Variants of a nanobody against a Gordonia DnaB-like domain protein

The target is the DNA helicase DnaB-like N-terminal domain-containing protein from Gordonia.

Target sequence: MSATLTVSLLAATFDASPGMIVSALTLVTPEDVRLLDAPTAECLDMVLAMAKNGDQPAPVLLNAELMRHGLYSGHRGELVKNRVLDAVTTAVPGVRVFEYASAVLAEVVRARMISAADAIAERARDGAEADAWQTFIREGAAVRMLWERLCAARGVAA

Starting nanobody, numbered sequentially along the chain: QVQLVESGGGLVQAGGSLRLSCAASGFDFAKNLMAWYRQAPGKQRELVAAILGDTLMGYADFVKGRFTISRGNAKNTVYLQMNSLSVEDTAVYYCATVLFRPGRRGRRYWGQGTQVTVSS

Here is the predicted structure of the unmutated complex.
């Protein structure tokens, strides 16, 4: 079973230093990941919090922290459990946390572009002219911010 | 040095049960994932069940409630209780762990496998 890019990012954090984790999850934040994979984003929120405290998020420690905060309860909690197990069993190669962070960010940009296009089209079809223009501006700015982050991650000009 | 030694396989009638064991050594057993995989002839090795710590367990969809993974930390042993077996469960079953090191790929280790054969 192949892991998704978001689960592979989570798996890569198990082998990364706290400083590397904070850097990678500044590049692609758990909130960004939430657009693609909310249960994995929950795990990454905890990983980031642990790393900011200087703690290595070893899988058994991540498991304990997620349980302590009640994040395993309910249907959503079952999905979170599955993401932890998938990540631990994936065995992501090498020091690739930044590579996976960049790949996930690229997927976030694509997803945000699609949602922006849908919102713009809907408002342009039925909305007041000024409201449609404001939607275009607001959605464009949101996509631009993500695009600039992706370009920075790749070492290229926006 | 990591060692994983499976036992408990054999021939069983469809609808029957088997309990697999895997004795582990050479690493901190209680802190690391333990998993069971299986490989049928001509097929790719696939995850069956995994356990992390004492309370987090996961199962492949095809298990459908029939198998239970557990661990005995005092004996450094992981178990797979297999109930309601069918001919489709015939495979070599492998015990595995994944050990992580900062800055490197997690490394997967395998046992030698134990044959499970389910006759109709």
């Amino acid at each position: 079973m192949s892991a998704t890019l978001t689960v592979s990012l989570l798996a890569a954090t198990f082998d990364a230093s706290p400083g590397m984790i904070v850097s990678a999850l500044t590049l692609v934040t758990p909130e960004d990941v939430r657009l693609l994979d909310a249960p994995t984003a929950e795990c990454l929120d905890m990983v980031l919090a642990m790393a900011k405290n200087g703690d290595q998020p070893a899988p058994v420690l991540l498991n304990a922290e997620l349980m302590r905060h009640g994040l395993y309860s309910g249907h959503r909690g079952e999905l979170v459990k599955n993401r932890v197990l998938d990540a631990v069993t994936t065995a992501v190669p090498g020091v690739r946390v930044f590579e996976y962070a960049s790949a996930v960010l690229a997927e976030v940009v694509r997803a945000r572009m699609i949602s922006a296009a849908d919102a713009i089209a809907e408002r342009a079809r039925d909305g007041a002219e000024a409201d449609a223009w404001q939607t275009f501006i607001r959605e464009g700015a949101a996509v631009r911010m993500l695009w600039e982050r992706l370009c920075a991650a790749r070492g290229v000009a926006a | 040095q990591v060692q994983l030694v499976e036992s408990g396989g054999g021939l069983v009638q469809a609808g029957g049960s088997l309990r697999l064991s895997c004795a582990a050594s050479g690493f901190d057993f209680a802190k690391n994932l333990m998993a069971w995989y299986r490989q049928a002839p001509g097929k790719q090795r696939e995850l069956v069940a995994a356990i992390l710590g004492d309370t987090l367990m996961g199962y492949a969809d095809f298990v459908k409630g029939r198998f239970t993974i557990s661990r005995g930390n005092a004996k450094n042993t992981v178990y797979l209780q297999m109930n309601s077996l069918s001919v489709e469960d015939t495979a070599v079953y492998y015990c595995a762990t994944v050990l992580f090191r900062p800055g490197r790929r997690g490394r997967r280790y395998w046992g030698q496998g134990t044959q499970v054969t389910v006759s109709s």

All structures and outcomes below are computational predictions, and none has been confirmed by experiment.

1. F100H+R108D on the target: probably a wash, so the starting design remains the parent sequence. In the binder's CDR3, Phe100 lies against target Phe14, Asp15, Pro59 and Val88. Histidine keeps the first three and hydrogen bonds to Asp15 and the Val88 backbone. Binder Asp108 loses the arginine's hydrogen bond to the backbone of target Thr89, so gains and losses may cancel.

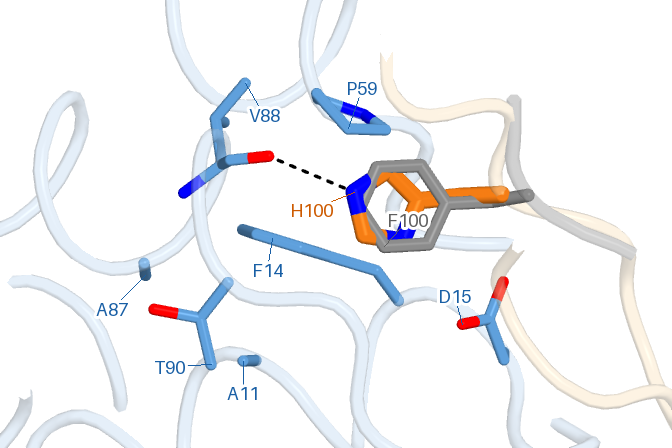
F100H near target Phe14, Asp15, Pro59 and Val88, with the old side chain gray, the new one orange and target residues blue. In every panel, a dashed line is a polar contact in that particular model; the discussion ignores those that don't recur across predictions.

2. L33V, computed against the parent sequence, is strongly positive for binding and is carried forward. Leu33 in CDR1 contacts target Val88 and Thr89, whereas valine contacts only Val88. Elsewhere, binder Leu52, Leu56 and Val98 gain contacts with target Asn63, Tyr72 and Thr89, respectively. The shorter side chain may let neighboring loops settle closer.

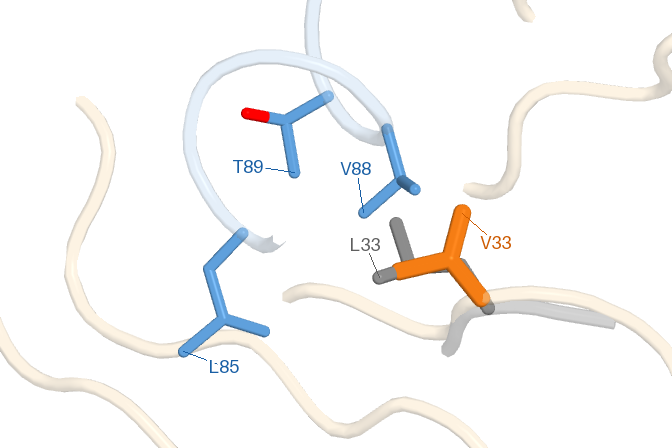
L33V beside target Leu85, Val88 and Thr89.

3. In the presence of L52I+F100W, predicted binding is greatly diminished, and the pair is dropped. In the parent sequence, Leu52 of CDR2 rests on target Pro59, Val60 and Asn63, and binder Phe100 shares Pro59. The variant cannot be placed reliably on the target. Altered branching or a larger ring could spoil the fit, but this design cannot separate the two.

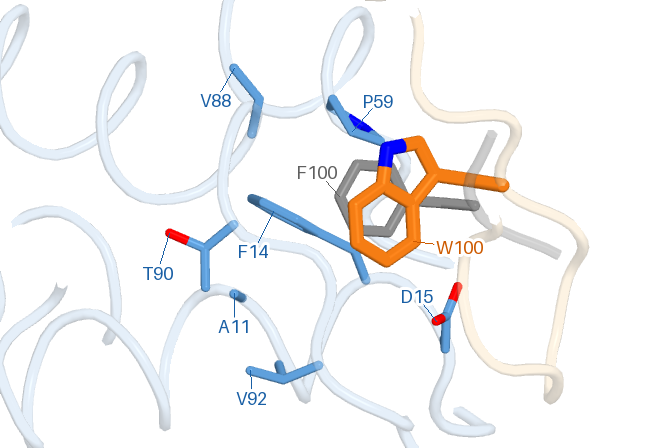
F100W, laid onto the parent's pose, with target Phe14, Asp15, Pro59 and Val88.

4. Following L56G, the modelled complex is far less stable, so leucine stays. Binder Leu56 in CDR2 nestles among target Asn63, Tyr72, Lys81, Val84 and Leu85. With glycine, no dependable arrangement emerges. Removing the side chain probably leaves this largely nonpolar patch uncovered and may also loosen the loop.

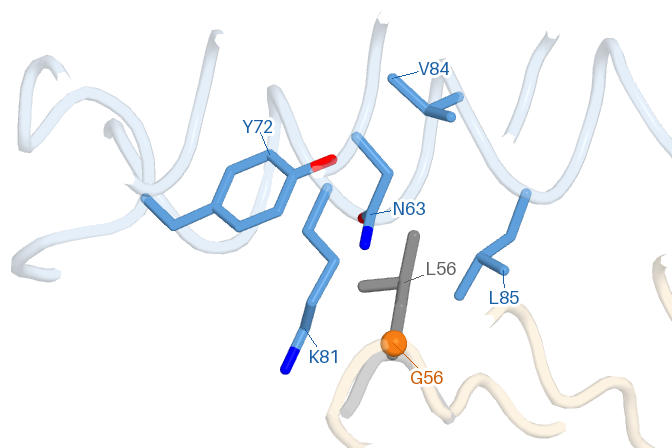
L56G among target Asn63, Tyr72, Lys81, Val84 and Leu85.

5. Once A50Y+G53V is introduced, the nanobody is expected to bind much more loosely, and neither mutation is kept. In CDR2, Ala50 only grazes target Leu85 and Thr89, as Gly53 does target Val60. The variant's position on the target is uncertain. One or both sites may lack room for the new side chain, since light contact need not mean free space.

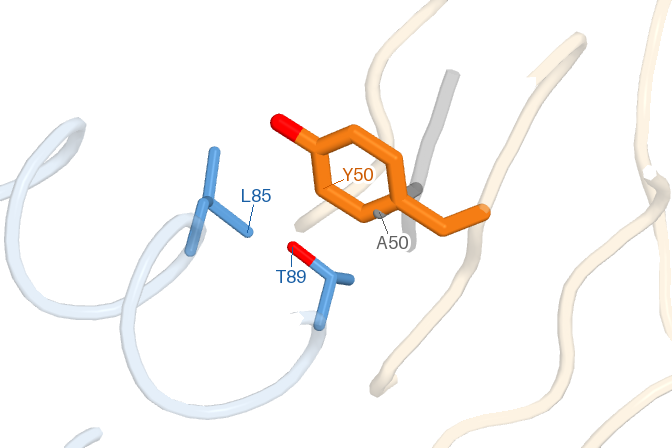
A50Y beside target Leu85 and Thr89.

6. G58N on the target: probable impairment, leaving the parent sequence unchanged. Binder Gly58 hardly reaches target Leu85, while asparagine sits against it. Meanwhile, binder Thr55 loses a hydrogen bond to target Asn63 and contact with Met67. A polar amide may be a poor partner for leucine, or CDR2 may need glycine's flexibility here.

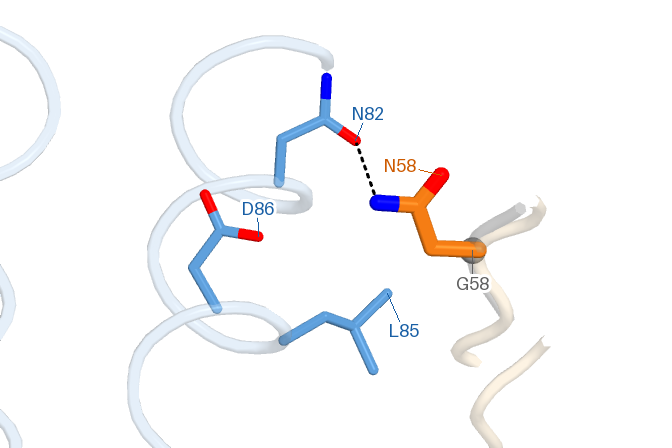
G58N near target Asn82, Leu85 and Asp86.

7. For G53T+G106A, the computed outcome is positive for binding, and this design becomes the parent sequence. Binder Thr53 brushes target Asn63 instead of Val60. Ala106 in CDR3 keeps the glycine's backbone hydrogen bond to target Asp15 and adds packing against it. That may explain the gain, though neither mutation is tested alone. Binder Leu52 lets go of target Asn63, and Thr55 loses the same contacts as in design 6, suggesting that these are dispensable.

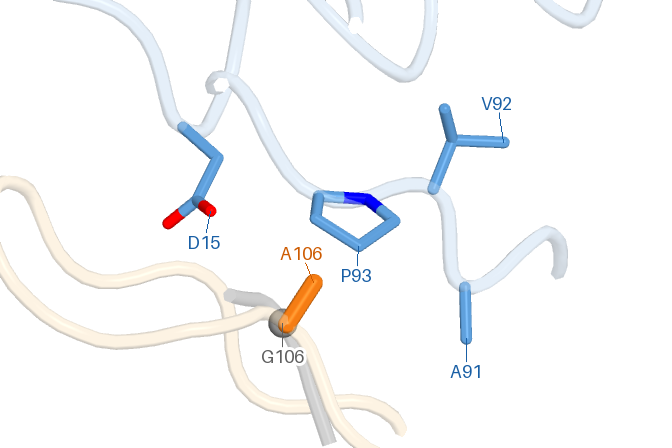
G106A with target Asp15, Ala91, Val92 and Pro93.

8. With T53N+V98E present, predicted binding falls sharply, and both mutations are discarded. Binder Thr53 has only marginal contact with target Asn63, whereas Val98 in CDR3 lies against target Thr89 and Ala91. The variant yields no trustworthy complex. Burying a charged glutamate against uncharged residues is a plausible cause, although the asparagine may contribute.

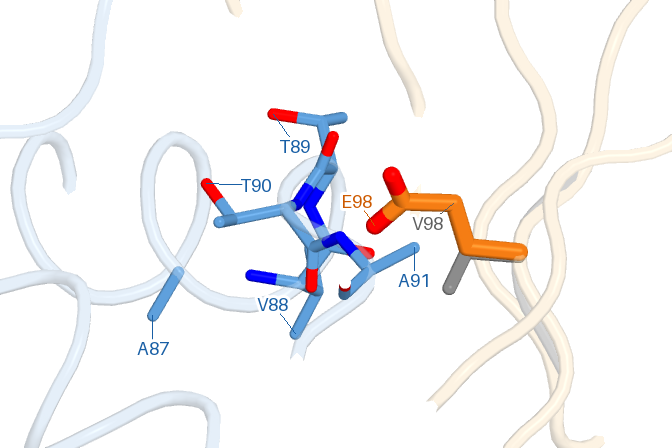
V98E, laid onto the parent's pose, near target Val88, Thr89 and Ala91.

9. Following R105G, the complex is predicted to be more stable, and the mutation joins the parent sequence. Binder Arg105 only skims target Asp15 and Pro93. Glycine retains the faint Asp15 contact, and binder Pro102 now presses against that residue too. Shedding a long, little-used side chain may help CDR3 mold itself around the aspartate.

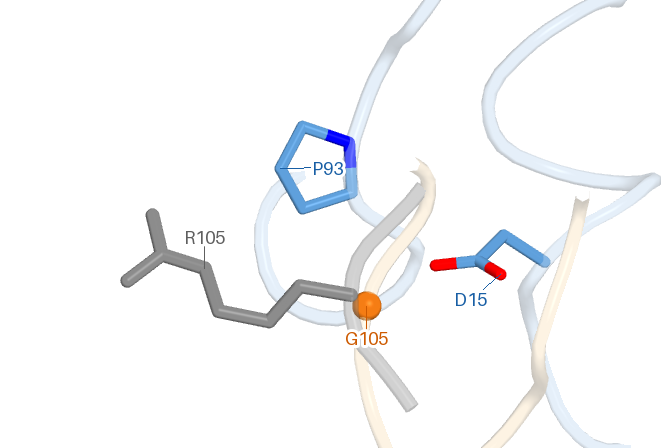
R105G near target Asp15 and Pro93.

10. Once L52T is made, the nanobody is expected to bind far more loosely, so leucine is retained. Binder Leu52 covers target Pro59 and Val60, but threonine reaches only Val60. A shorter, more polar side chain seems unable to cover this hydrophobic surface.

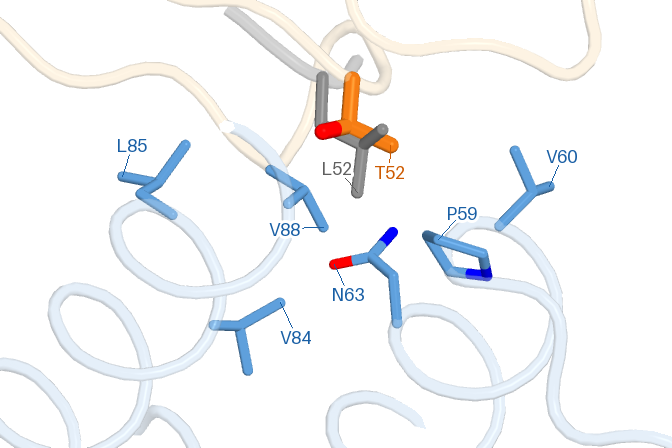
L52T with target Pro59, Val60, Asn63 and Val88.

11. A50S+T55R on the target: probably no real change, and the parent sequence stands. Binder Ser50 grazes target Leu85 and Thr89 just as alanine does. Binder Thr55 is at the edge of target Met67, and arginine finds no lasting partner. Neither mutation appears to add or remove anything substantial.

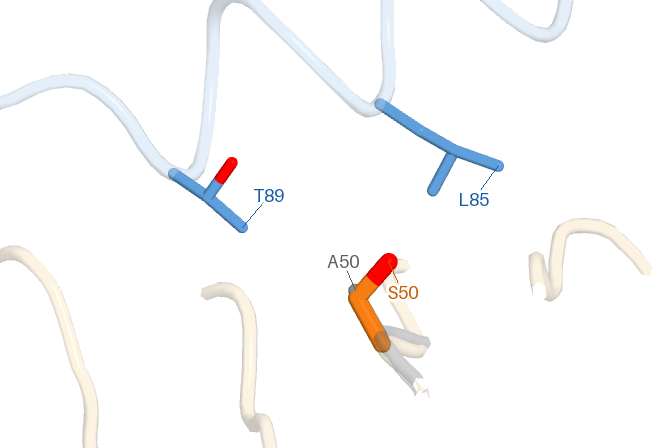
A50S beside target Leu85 and Thr89.

12. R107K, computed against the parent sequence, is flat for binding and is not carried forward. Arginine and lysine at this CDR3 position both make only glancing contact with target Ala91. The swap preserves a long, positive side chain at the fringe of the interface, which may be why it matters little.

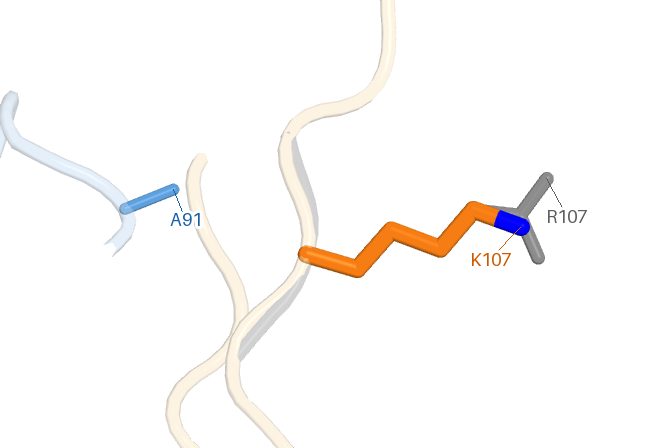
R107K near target Ala91.

13. In the presence of P102W, modelled binding is diminished, so proline stays. Binder Pro102 rests against target Asp15 and Gln56. Tryptophan keeps the Gln56 packing, hydrogen bonds to that residue, and trades packing on Asp15 for a backbone hydrogen bond. The new bonds do not explain the decline; proline's rigid ring may help shape CDR3.

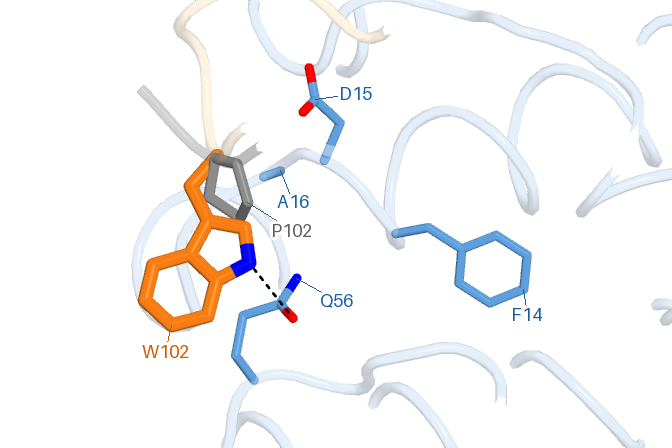
P102W with target Phe14, Asp15, Ala16 and Gln56.

14. Following F100W alone, the predicted complex is much less stable, and phenylalanine is kept. Tryptophan preserves the contacts with target Phe14, Pro59 and Val88, adds Asp15, and hydrogen bonds to the backbones of Ala11 and Val92. Binder Ala106 also gains target Val92 and Pro93. However, binder Arg101 loses its backbone hydrogen bond to target Asp15, and binder Pro102 loses both its packing partners. The larger ring seems to gain its contacts by displacing its neighbors.

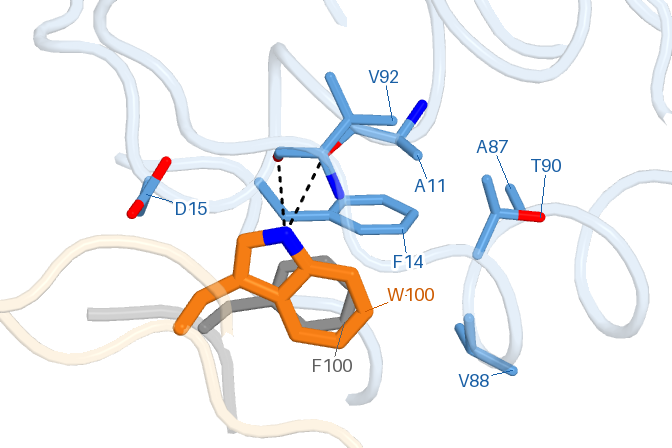
F100W among target Ala11, Phe14, Asp15, Val88 and Val92.

15. With L56V in place, the nanobody is expected to bind about as before, and the parent sequence keeps leucine. Valine holds on to target Lys81 and Leu85 but loses Val84, while binder Leu52 regains target Asn63. Set beside the glycine of design 4, this suggests that a smaller aliphatic group still covers enough of the patch.

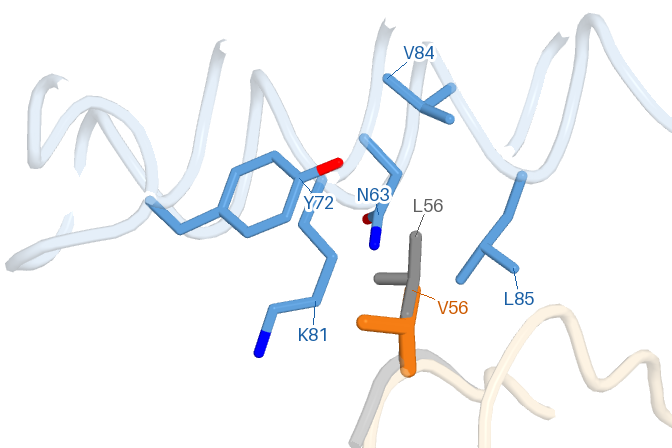
L56V with target Asn63, Lys81, Val84 and Leu85.

16. L56Y+R107V on the target: probable severe impairment, and the pair is set aside. Binder Tyr56 keeps leucine's contacts with target Lys81, Val84 and Leu85, adding Asn63 and a hydrogen bond to the Lys81 backbone. Binder Val107 loses the light contact with target Ala91, and binder Lys31 comes away from target Val60. The bulky ring may shift the nanobody, or losing the positive charge at 107 may matter; the two effects are not separated.

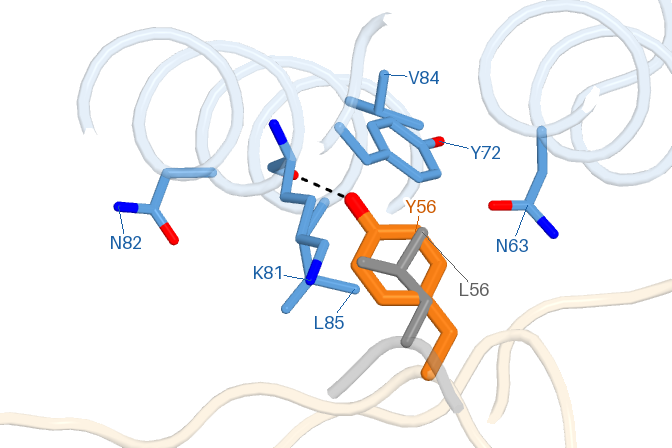
L56Y among target Asn63, Tyr72, Lys81, Val84 and Leu85.

17. For K31G, the computed effect on binding is neutral, so the parent sequence is unchanged. Lys31 in CDR1 leans on target Val60, which glycine scarcely reaches. This contact seems to contribute little, making its loss an unlikely explanation for design 16.

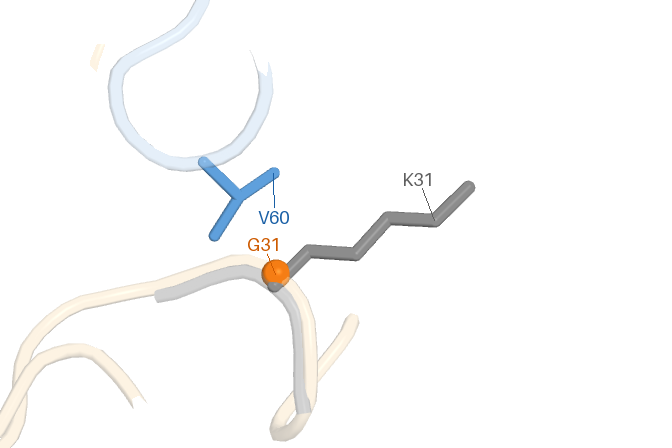
K31G beside target Val60.

18. In the presence of R101K, predicted binding is greatly diminished, and arginine stays. Binder Arg101 hydrogen bonds through its backbone to target Asp15, whereas lysine is left with only slight contact. Since the charge is conserved and the bond comes from the backbone, the effect is probably indirect, with arginine supporting the loop shape that presents it.

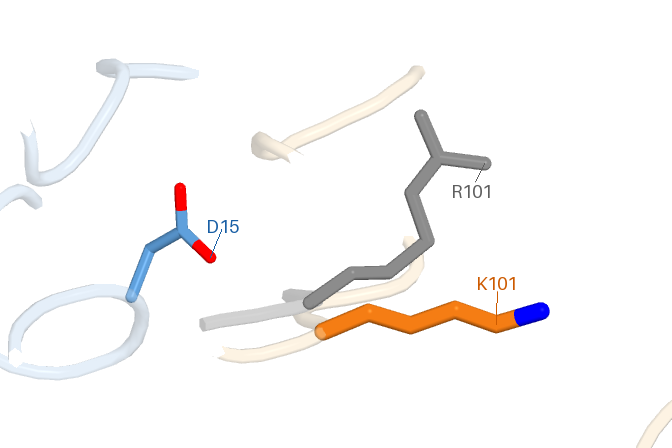
R101K near target Asp15.

The best design overall is design 9, which carries L33V+G53T+R105G+G106A. It is predicted to bind far better than the starting nanobody, and its interface is modelled with confidence.

Final sequence: QVQLVESGGGLVQAGGSLRLSCAASGFDFAKNVMAWYRQAPGKQRELVAAILTDTLMGYADFVKGRFTISRGNAKNTVYLQMNSLSVEDTAVYYCATVLFRPGRGARRYWGQGTQVTVSS

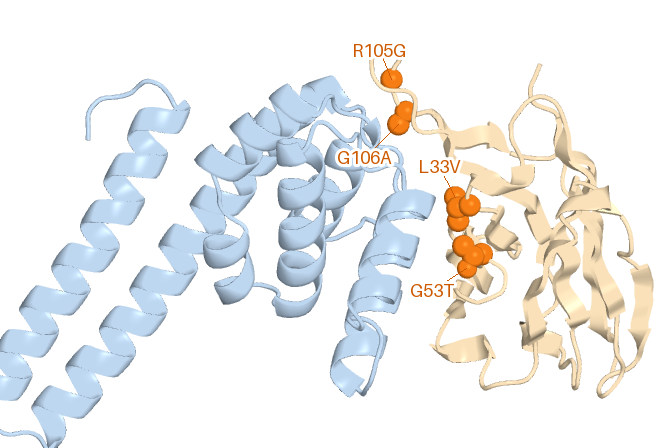
The whole final complex, with the target pale blue, the binder pale orange and the side chains that differ from the start as orange spheres.

The predictions favor a binder that covers the target's nonpolar helical surface with closely sized hydrophobic side chains. Binder position 33 prefers valine to leucine against target Val88, and position 52 favors leucine over target Pro59 and Val60. Position 56 accepts leucine or valine against target Lys81 and Leu85. In CDR3, Val98 meets target Thr89 and Ala91, while Phe100 fits among target Phe14, Pro59 and Val88.

The main polar anchor appears to be target Asp15, which takes backbone hydrogen bonds from binder Arg101 and Ala106. Around it, the predictions favor arginine at binder position 101, proline at 102 and glycine at 105, with Ala106 supported only together with Thr53. Binder Arg108 adds a hydrogen bond to the backbone of target Thr89, though it can be replaced alongside F100H.

The predictions disfavor glycine at binder position 56, threonine at 52, asparagine at 58, lysine at 101 and tryptophan at 100 or 102. Tyrosine at 50 or 56 and glutamate at 98 are also suspect, although each appears only in a pair. Extra contacts from a larger side chain are no guarantee of better predicted binding, especially when neighboring residues lose theirs.